Biochemist: What surface does this 80-residue minibinder cover on its target, an HTH araC/xylS-type domain-containing protein?

Target: MVLVITCWFVLKALNEPELFRGIDSKLQLAKDILPAKNNTAAEEKEHQNEAISGQIAALKLYMTEKEPFLDPSLTIQELSNQINIPVRDLSVLINHHIDQHFFDFVNEYRIQKAMNILKDQSKSQLTVLEILYEVGFNSKSSFNTSFKKYTNLTPTAYRNAS

Starting binder: DIREILEIFREIIRYLLRELQRHHEERMRRLRRIYHRAYHGGDEEDAEEIPEIYRHSRIRYIILRSLLIIDLIFIEFLLQ

Here is the predicted structure of the unmutated complex.
């Protein structure tokens, strides 16, 4: 009886620590997603459209693989340096081709990560406050505003609905 | 062999004590960082929530650690 209870606590404790450690990811694939070798837009509109689609895909892959949005002080300049794309070109990519302001673009990834953590039963001991700061927000009020914008729910209601 | 099984459980419990401590220390470091960010960022309401989260996390850690230590003591008694 006691050993069975101990084994159950052992399995539960082990699952929770390992699941939460996954924030640190290796950058192997991300170093090749920087399309800094793209040509200027002066040559062809058709080639430019293909290059832009490739840059959008590379940017989105970088966001999901390296999770730069976890840094609460991330700026467009910082992201530009990380992916080796000039700030002006990155701004055009986000504002014109993705059709978002930079911080809305970043906050969408932060909210998506928070949603995943909220649904994760093995992380049920983490408070909403811990989660929002971990994903890169600097206040509960800004997190709640963004979370409601993207999900139409409060974080607590979202966690309970899962 | 019962002795061999008990020795395996002893090592598993020792491993889990180390992992529990590592996880607890990581969470405490995280809570301290969040406290500083909230306090220096001017959001004192967020900062005021942190001590209660800290206390609850510490109590949970103490309970889990104590259960594992009790099991470890019981296994050592049986191995005599």
């Amino acid at each position: 009886m006691v050993l069975v209870i101990t084994c159950w606590f052992v399995l539960k404790a082990l699952n929770e620590p390992e699941l939460f450690r996954g924030i640190d990811s290796k950058l192997q694939l991300a170093k090749d997603i920087l399309p800094a070798k793209n040509n200027t837009a002066a040559e062809e509109k058709e080639h430019q459209n293909e290059a832009i689609s490739g840059q959008i895909a590379a940017l989105k892959l970088y966001m999901t693989e390296k999770e730069p949005f976890l840094d609460p002080s991330l700026t467009i300049q910082e992201l530009s340096n990380q992916i080796n794309i000039p700030v002006r070109d990155l701004s055009v990519l986000i504002n014109h081709h993705i059709d978002q302001h930079f911080f809305d673009f970043v906050n969408e990834y932060r909210i998506q990560k928070a949603m995943n953590i909220l649904k994760d039963q093995s992380k049920s001991q983490l408070t909403v406050l811990e989660i929002l700061y971990e994903v890169g927000f600097n206040s509960k009020s800004s997190f709640n505003t963004s979370f409601k914008k993207y999900t139409n729910l409060t974080p607590t209601a979202y966690r309970n609905a899962s | 062999d019962i002795r061999e099984i008990l020795e395996i459980f002893r090592e598993i419990i020792r491993y889990l004590l180390r992992e529990l401590q590592r996880h607890h220390e990581e969470r405490m470091r995280r809570l301290r960082r969040i406290y500083h960010r909230a306090y220096h960022g001017g959001d004192e309401e967020d900062a005021e929530e942190i001590p209660e989260i800290y206390r609850h996390s510490r109590i949970r850690y103490i309970i889990l650690r104590s259960l594992l230590i009790i099991d470890l003591i019981f296994i050592e008694f049986l191995l005599q």

Structural biologist: Its two helices lie across a target helix bearing L129, E130, Y133 and E134, reach the neighbouring loops and K140, and also touch the target's N-terminal stretch. All structures and binding outcomes here are computed, not measured.

Biochemist: Which direction does binding move with S57A?

Structural biologist: Upward, in the prediction. Neither side chain at this helix 2 position steadily touches the target, so contacts don't explain it; alanine may simply favor the helix. This variant becomes the template, the design we compare against.

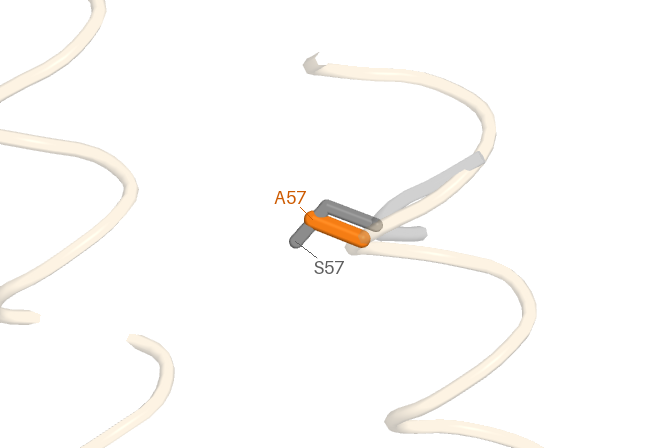
S57A, with no target residue close enough to draw; close-ups show old side chains gray, new ones orange and target residues blue. Each close-up shows one of several predicted models, with close polar atoms joined by dashes; a bond that most other predictions lack is treated as absent in the text.

Biochemist: Does L20W strengthen the binder's hold?

Structural biologist: No, predicted binding stays roughly where it was. Leucine on helix 1 rests against target L14, while tryptophan finds no steady partner, suggesting that contact is dispensable. The template keeps leucine.

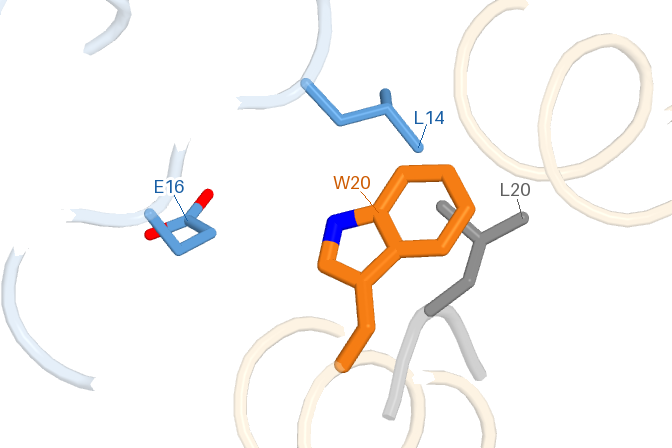
L20W with target L14 and E16.

Biochemist: Does D46H undermine what the template does well?

Structural biologist: Yes, predicted binding falls sharply, and we keep aspartate. On helix 2, it sits against target L129 and Y133 and hydrogen-bonds to Y133 and the K140 backbone. Histidine, larger and lacking the negative charge, probably cannot reproduce those bonds; the model cannot place this variant reliably.

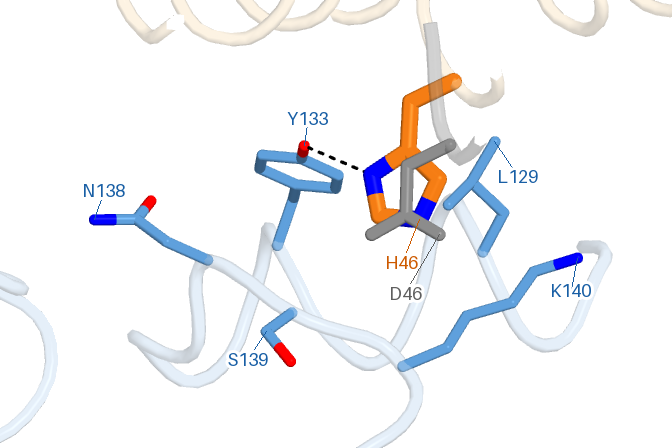
D46H with target L129, Y133, N138, S139 and K140.

Biochemist: How do G41Q, L67F and I73E together affect the bound state?

Structural biologist: Its predicted stability is essentially unaltered, so the template stays. Q41 on helix 1 gains contact with target N138, while binder R37 loses its hydrogen bond there, possibly an even trade. On helix 2, position 67 still only grazes target T6, and 73 still has no steady partner.

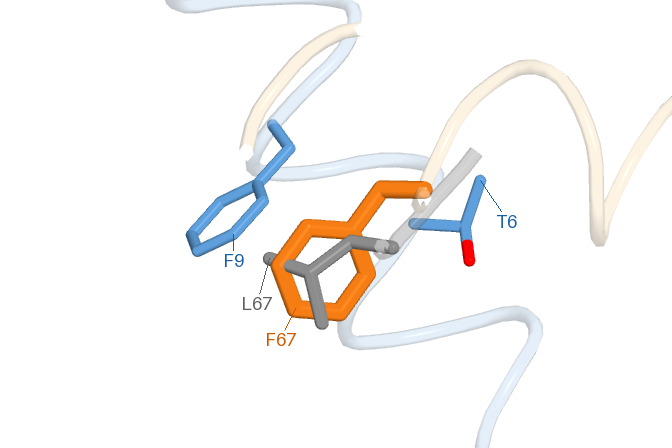
L67F with target T6 and F9.

Biochemist: Does L16P make the binder stickier?

Structural biologist: No, it is predicted to be about equally sticky, and we leave it. Leucine on helix 1 nestles against target C7, V10 and L11. Proline loses these contacts and tends to disrupt helices, so this patch seems to contribute little.

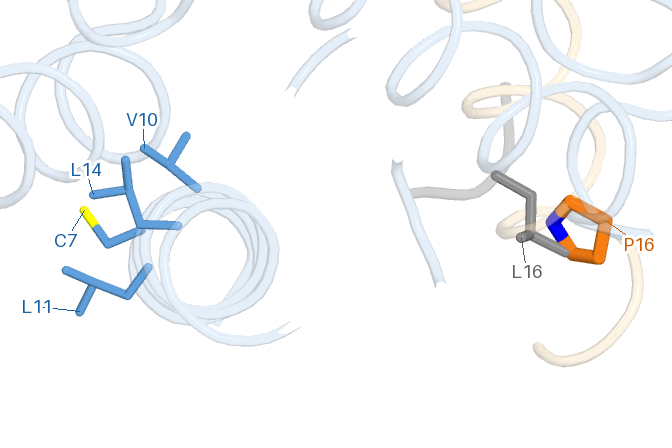
L16P with target C7, V10, L11 and L14.

Biochemist: Which way does binding go with L16Y, H23V and R27T?

Structural biologist: Downward in the model, so none is kept. Along helix 1, Y16 shifts to target L11 and L14, and V23 trades histidine's L14 contact for a brush with target E16. R27 lies against target L126, hydrogen-bonds to the Q125 backbone and forms a salt bridge with E130; threonine merely grazes E130. That loss is a plausible cause, though not isolated here.

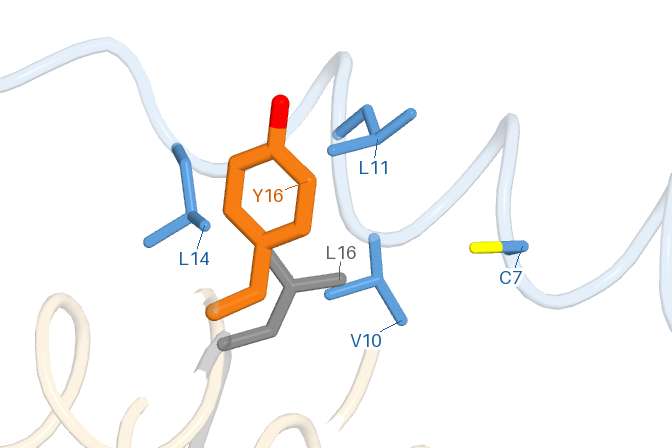
L16Y with target C7, V10, L11 and L14.

Biochemist: Does D46F strengthen the hold?

Structural biologist: No, predicted binding gets much weaker, with no dependable bound arrangement. Phenylalanine is hydrophobic like target L129, but cannot make aspartate's hydrogen bonds to target Y133 and K140. Aspartate stays.

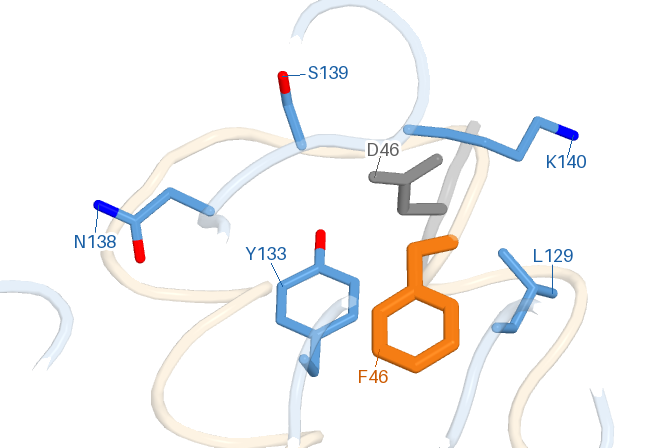
D46F with target L129, Y133, N138, S139 and K140.

Biochemist: Does R30A undermine the template?

Structural biologist: No, it builds on it in the prediction and becomes the template. This helix 1 arginine forms salt bridges in the starting design, but in the outgoing template only skims target L126 and E134. Alanine just skims E134. Contacts don't explain the gain; shedding a flexible, underused side chain may help.

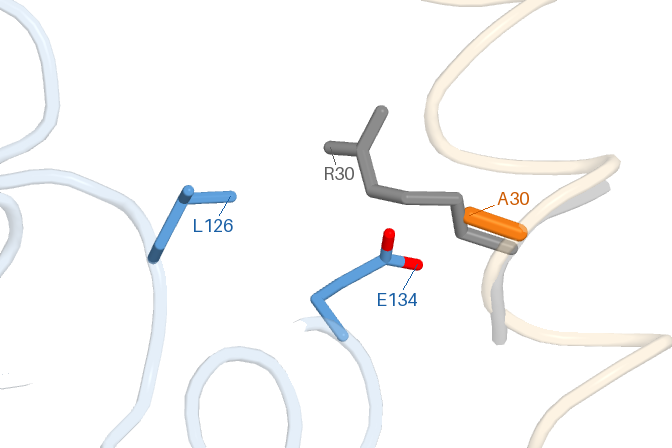
R30A with target L126 and E134.

Biochemist: What does I50L do to the bound state?

Structural biologist: It is predicted to be destabilised, so isoleucine stays. Both side chains reach from helix 2 to target L129. They are the same size, so the different branching may fit less well.

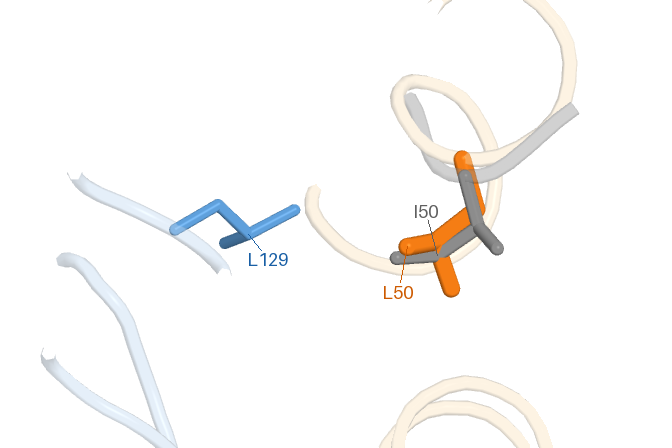
I50L with target L129.

Biochemist: Do E19L, D43F and L68K make it stickier?

Structural biologist: Yes, stickier in the model, and all three enter the template. In the binder's loop, D43 hardly reaches target Y133, N138 and S139, whereas phenylalanine lays its ring against N138 and S139. Positions 19 and 68, on helices 1 and 2, have no steady contact before or after. The binder shifts, D46 settles against target K140, and R37 loses its hydrogen bond to target N138. The ring may help, but no replacement can claim the credit alone.

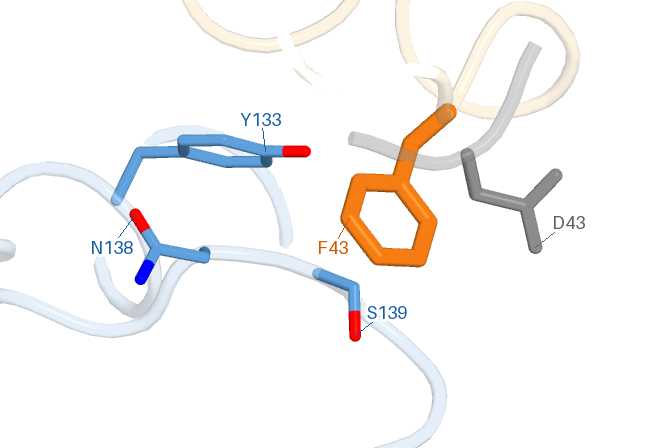
D43F with target Y133, N138 and S139.

Biochemist: Where does binding move with R27I, R33H and R37Q?

Structural biologist: Steeply downward in the prediction, so the template stands. On helix 1, R27 and R33 pair with target E130 and E134 respectively, while R37 lies against target P72 and Y133 and hydrogen-bonds to the Y133 and F137 backbone. The replacements lack arginine's reach and dependable charge. No reliable complex emerges, and their effects cannot be separated.

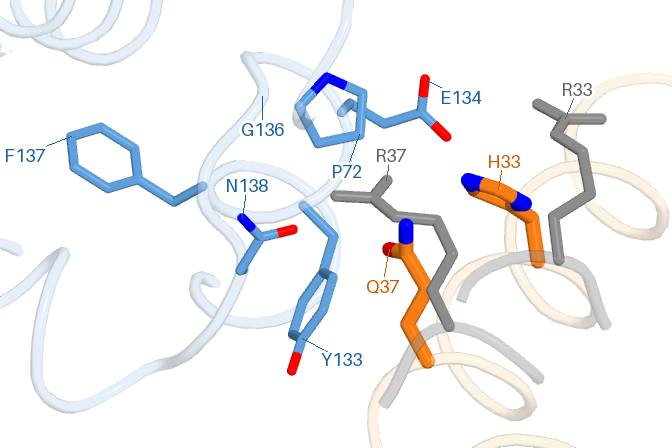
R37Q and R33H laid onto the earlier design's pose, with target P72, Y133, E134, G136, F137 and N138.

Biochemist: Do I34V, E49R and I53L strengthen the hold?

Structural biologist: No, predicted binding is far weaker, with placement uncertain, and we drop them. I34 on helix 1 covers target E130 and Y133; I53 on helix 2 covers target T127, L129 and E130. Neighbouring E49 touches target L129 and pairs with K140, which arginine could repel. Altered packing, reversed charge or both may be responsible.

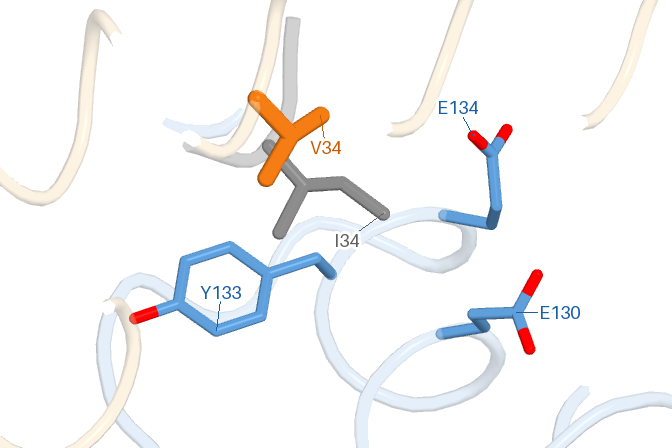
I34V laid onto the earlier design's pose, with target E130, Y133 and E134.

Biochemist: Does R27D undermine the template?

Structural biologist: Yes, severely in the model, which finds no convincing complex. Aspartate would bring negative charge toward target E130 and cannot donate arginine's hydrogen bond to the target's Q125 backbone. Arginine stays.

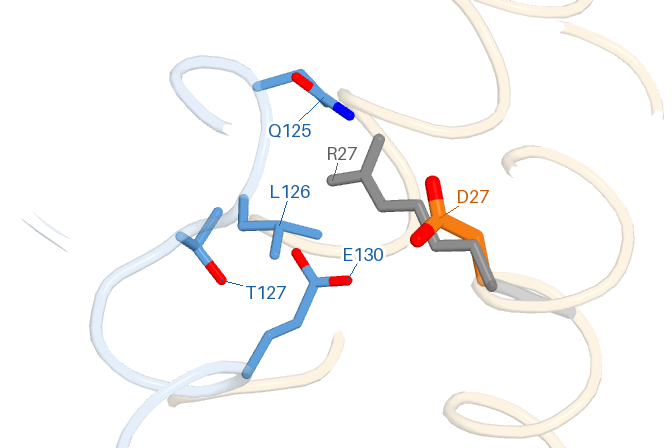
R27D laid onto the earlier design's pose, with target Q125, L126, T127 and E130.

Biochemist: How does I50V affect the bound state?

Structural biologist: It is predicted to be about as stable, so the template stays. Valine only brushes target L129, and binder A38 and E49 lose some packing. But binder I34 now reaches L129 and R37 regains its hydrogen bond to target N138, perhaps compensating.

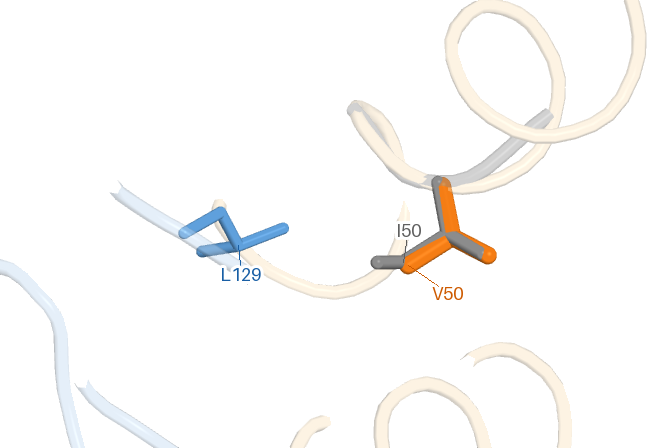
I50V with target L129, the old binder laid onto the new pose.

Biochemist: Does D46S make it stickier?

Structural biologist: No, far less sticky in the prediction, with no trustworthy placement. Serine can hydrogen-bond, but is shorter and uncharged. Since histidine and phenylalanine also fare badly, the pocket by target Y133 and K140 seems to need a compact carboxylate. We keep aspartate.

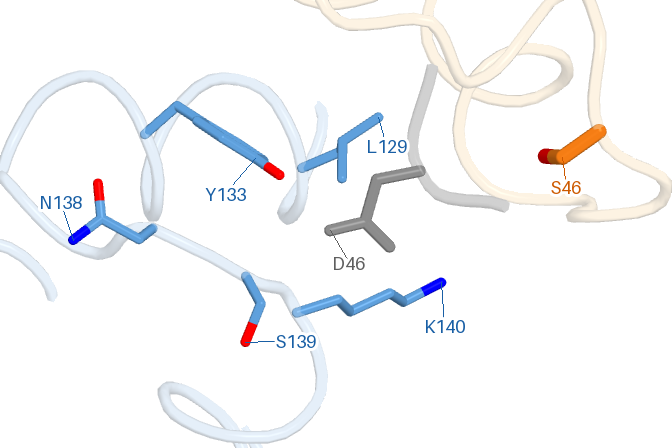
D46S laid onto the earlier design's pose, with target L129, Y133, N138, S139 and K140.

Biochemist: Which direction does binding take with R27E?

Structural biologist: Far downward in the model, leaving the complex undefined and the template unchanged. Glutamate reaches further than aspartate, but likewise would swap the salt bridge with target E130 for repulsion.

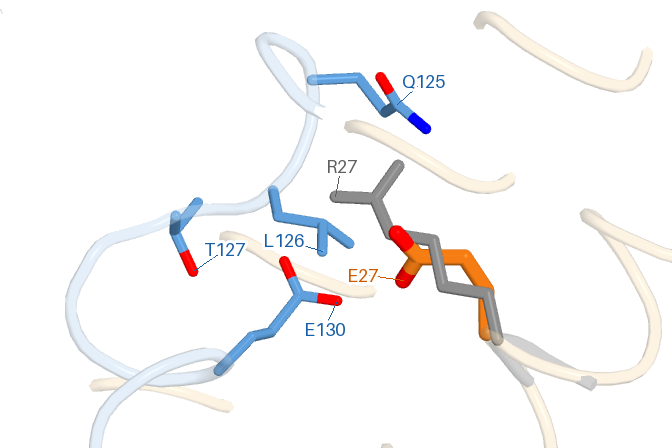
R27E laid onto the earlier design's pose, with target Q125, L126, T127 and E130.

Biochemist: Does I50A strengthen the hold?

Structural biologist: No, predicted binding weakens drastically, with no clear bound arrangement, so isoleucine remains. Alanine probably leaves a gap against target L129. Given the valine and leucine results, both bulk and branching near the backbone appear to matter.

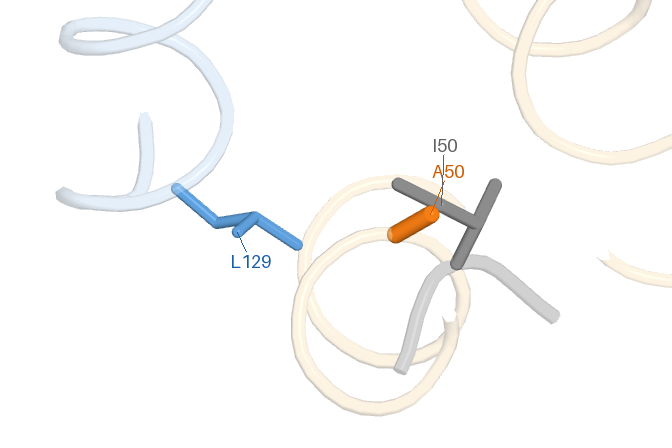
I50A laid onto the earlier design's pose, with target L129.

Biochemist: Which design comes out best?

Structural biologist: The one carrying E19L, R30A, D43F, S57A and L68K. It is predicted to bind far better than the start, with a confidently modelled interface.

Final binder: DIREILEIFREIIRYLLRLLQRHHEERMRALRRIYHRAYHGGFEEDAEEIPEIYRHARIRYIILRSLKIIDLIFIEFLLQ

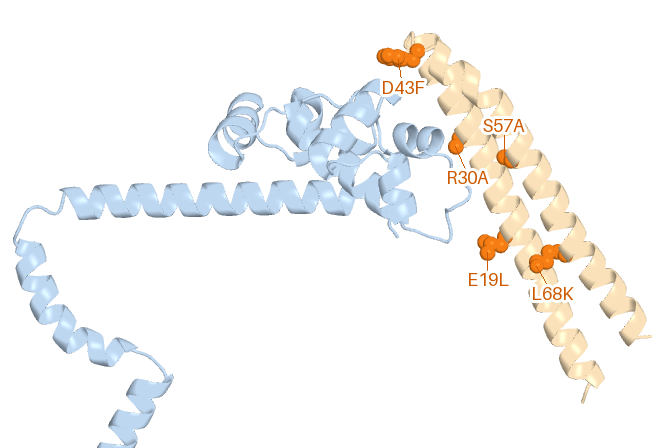
The final complex, with the target pale blue, the binder pale orange and side chains differing from the start as orange spheres.

Biochemist: What does this target want from a binder?

Structural biologist: The predictions favor a hydrophobic cover over target L129, E130 and Y133, supplied by binder L31, I34, A38, I50 and I53, with polar anchors around it. The clearest preferences are aspartate at 46 for target Y133 and K140, arginine at 27 for target Q125 and E130, and isoleucine or valine at 50.

They also support keeping binder R33 by target E134, R37 against the target backbone, E49 by target K140 and F43 on the target's loop, though these are tested only in groups. Alanine suits binder positions 30 and 57, and contacts with the target's N-terminal stretch look expendable. The predictions argue against acids at 27, leucine or alanine at 50, and giving up the carboxylate at 46.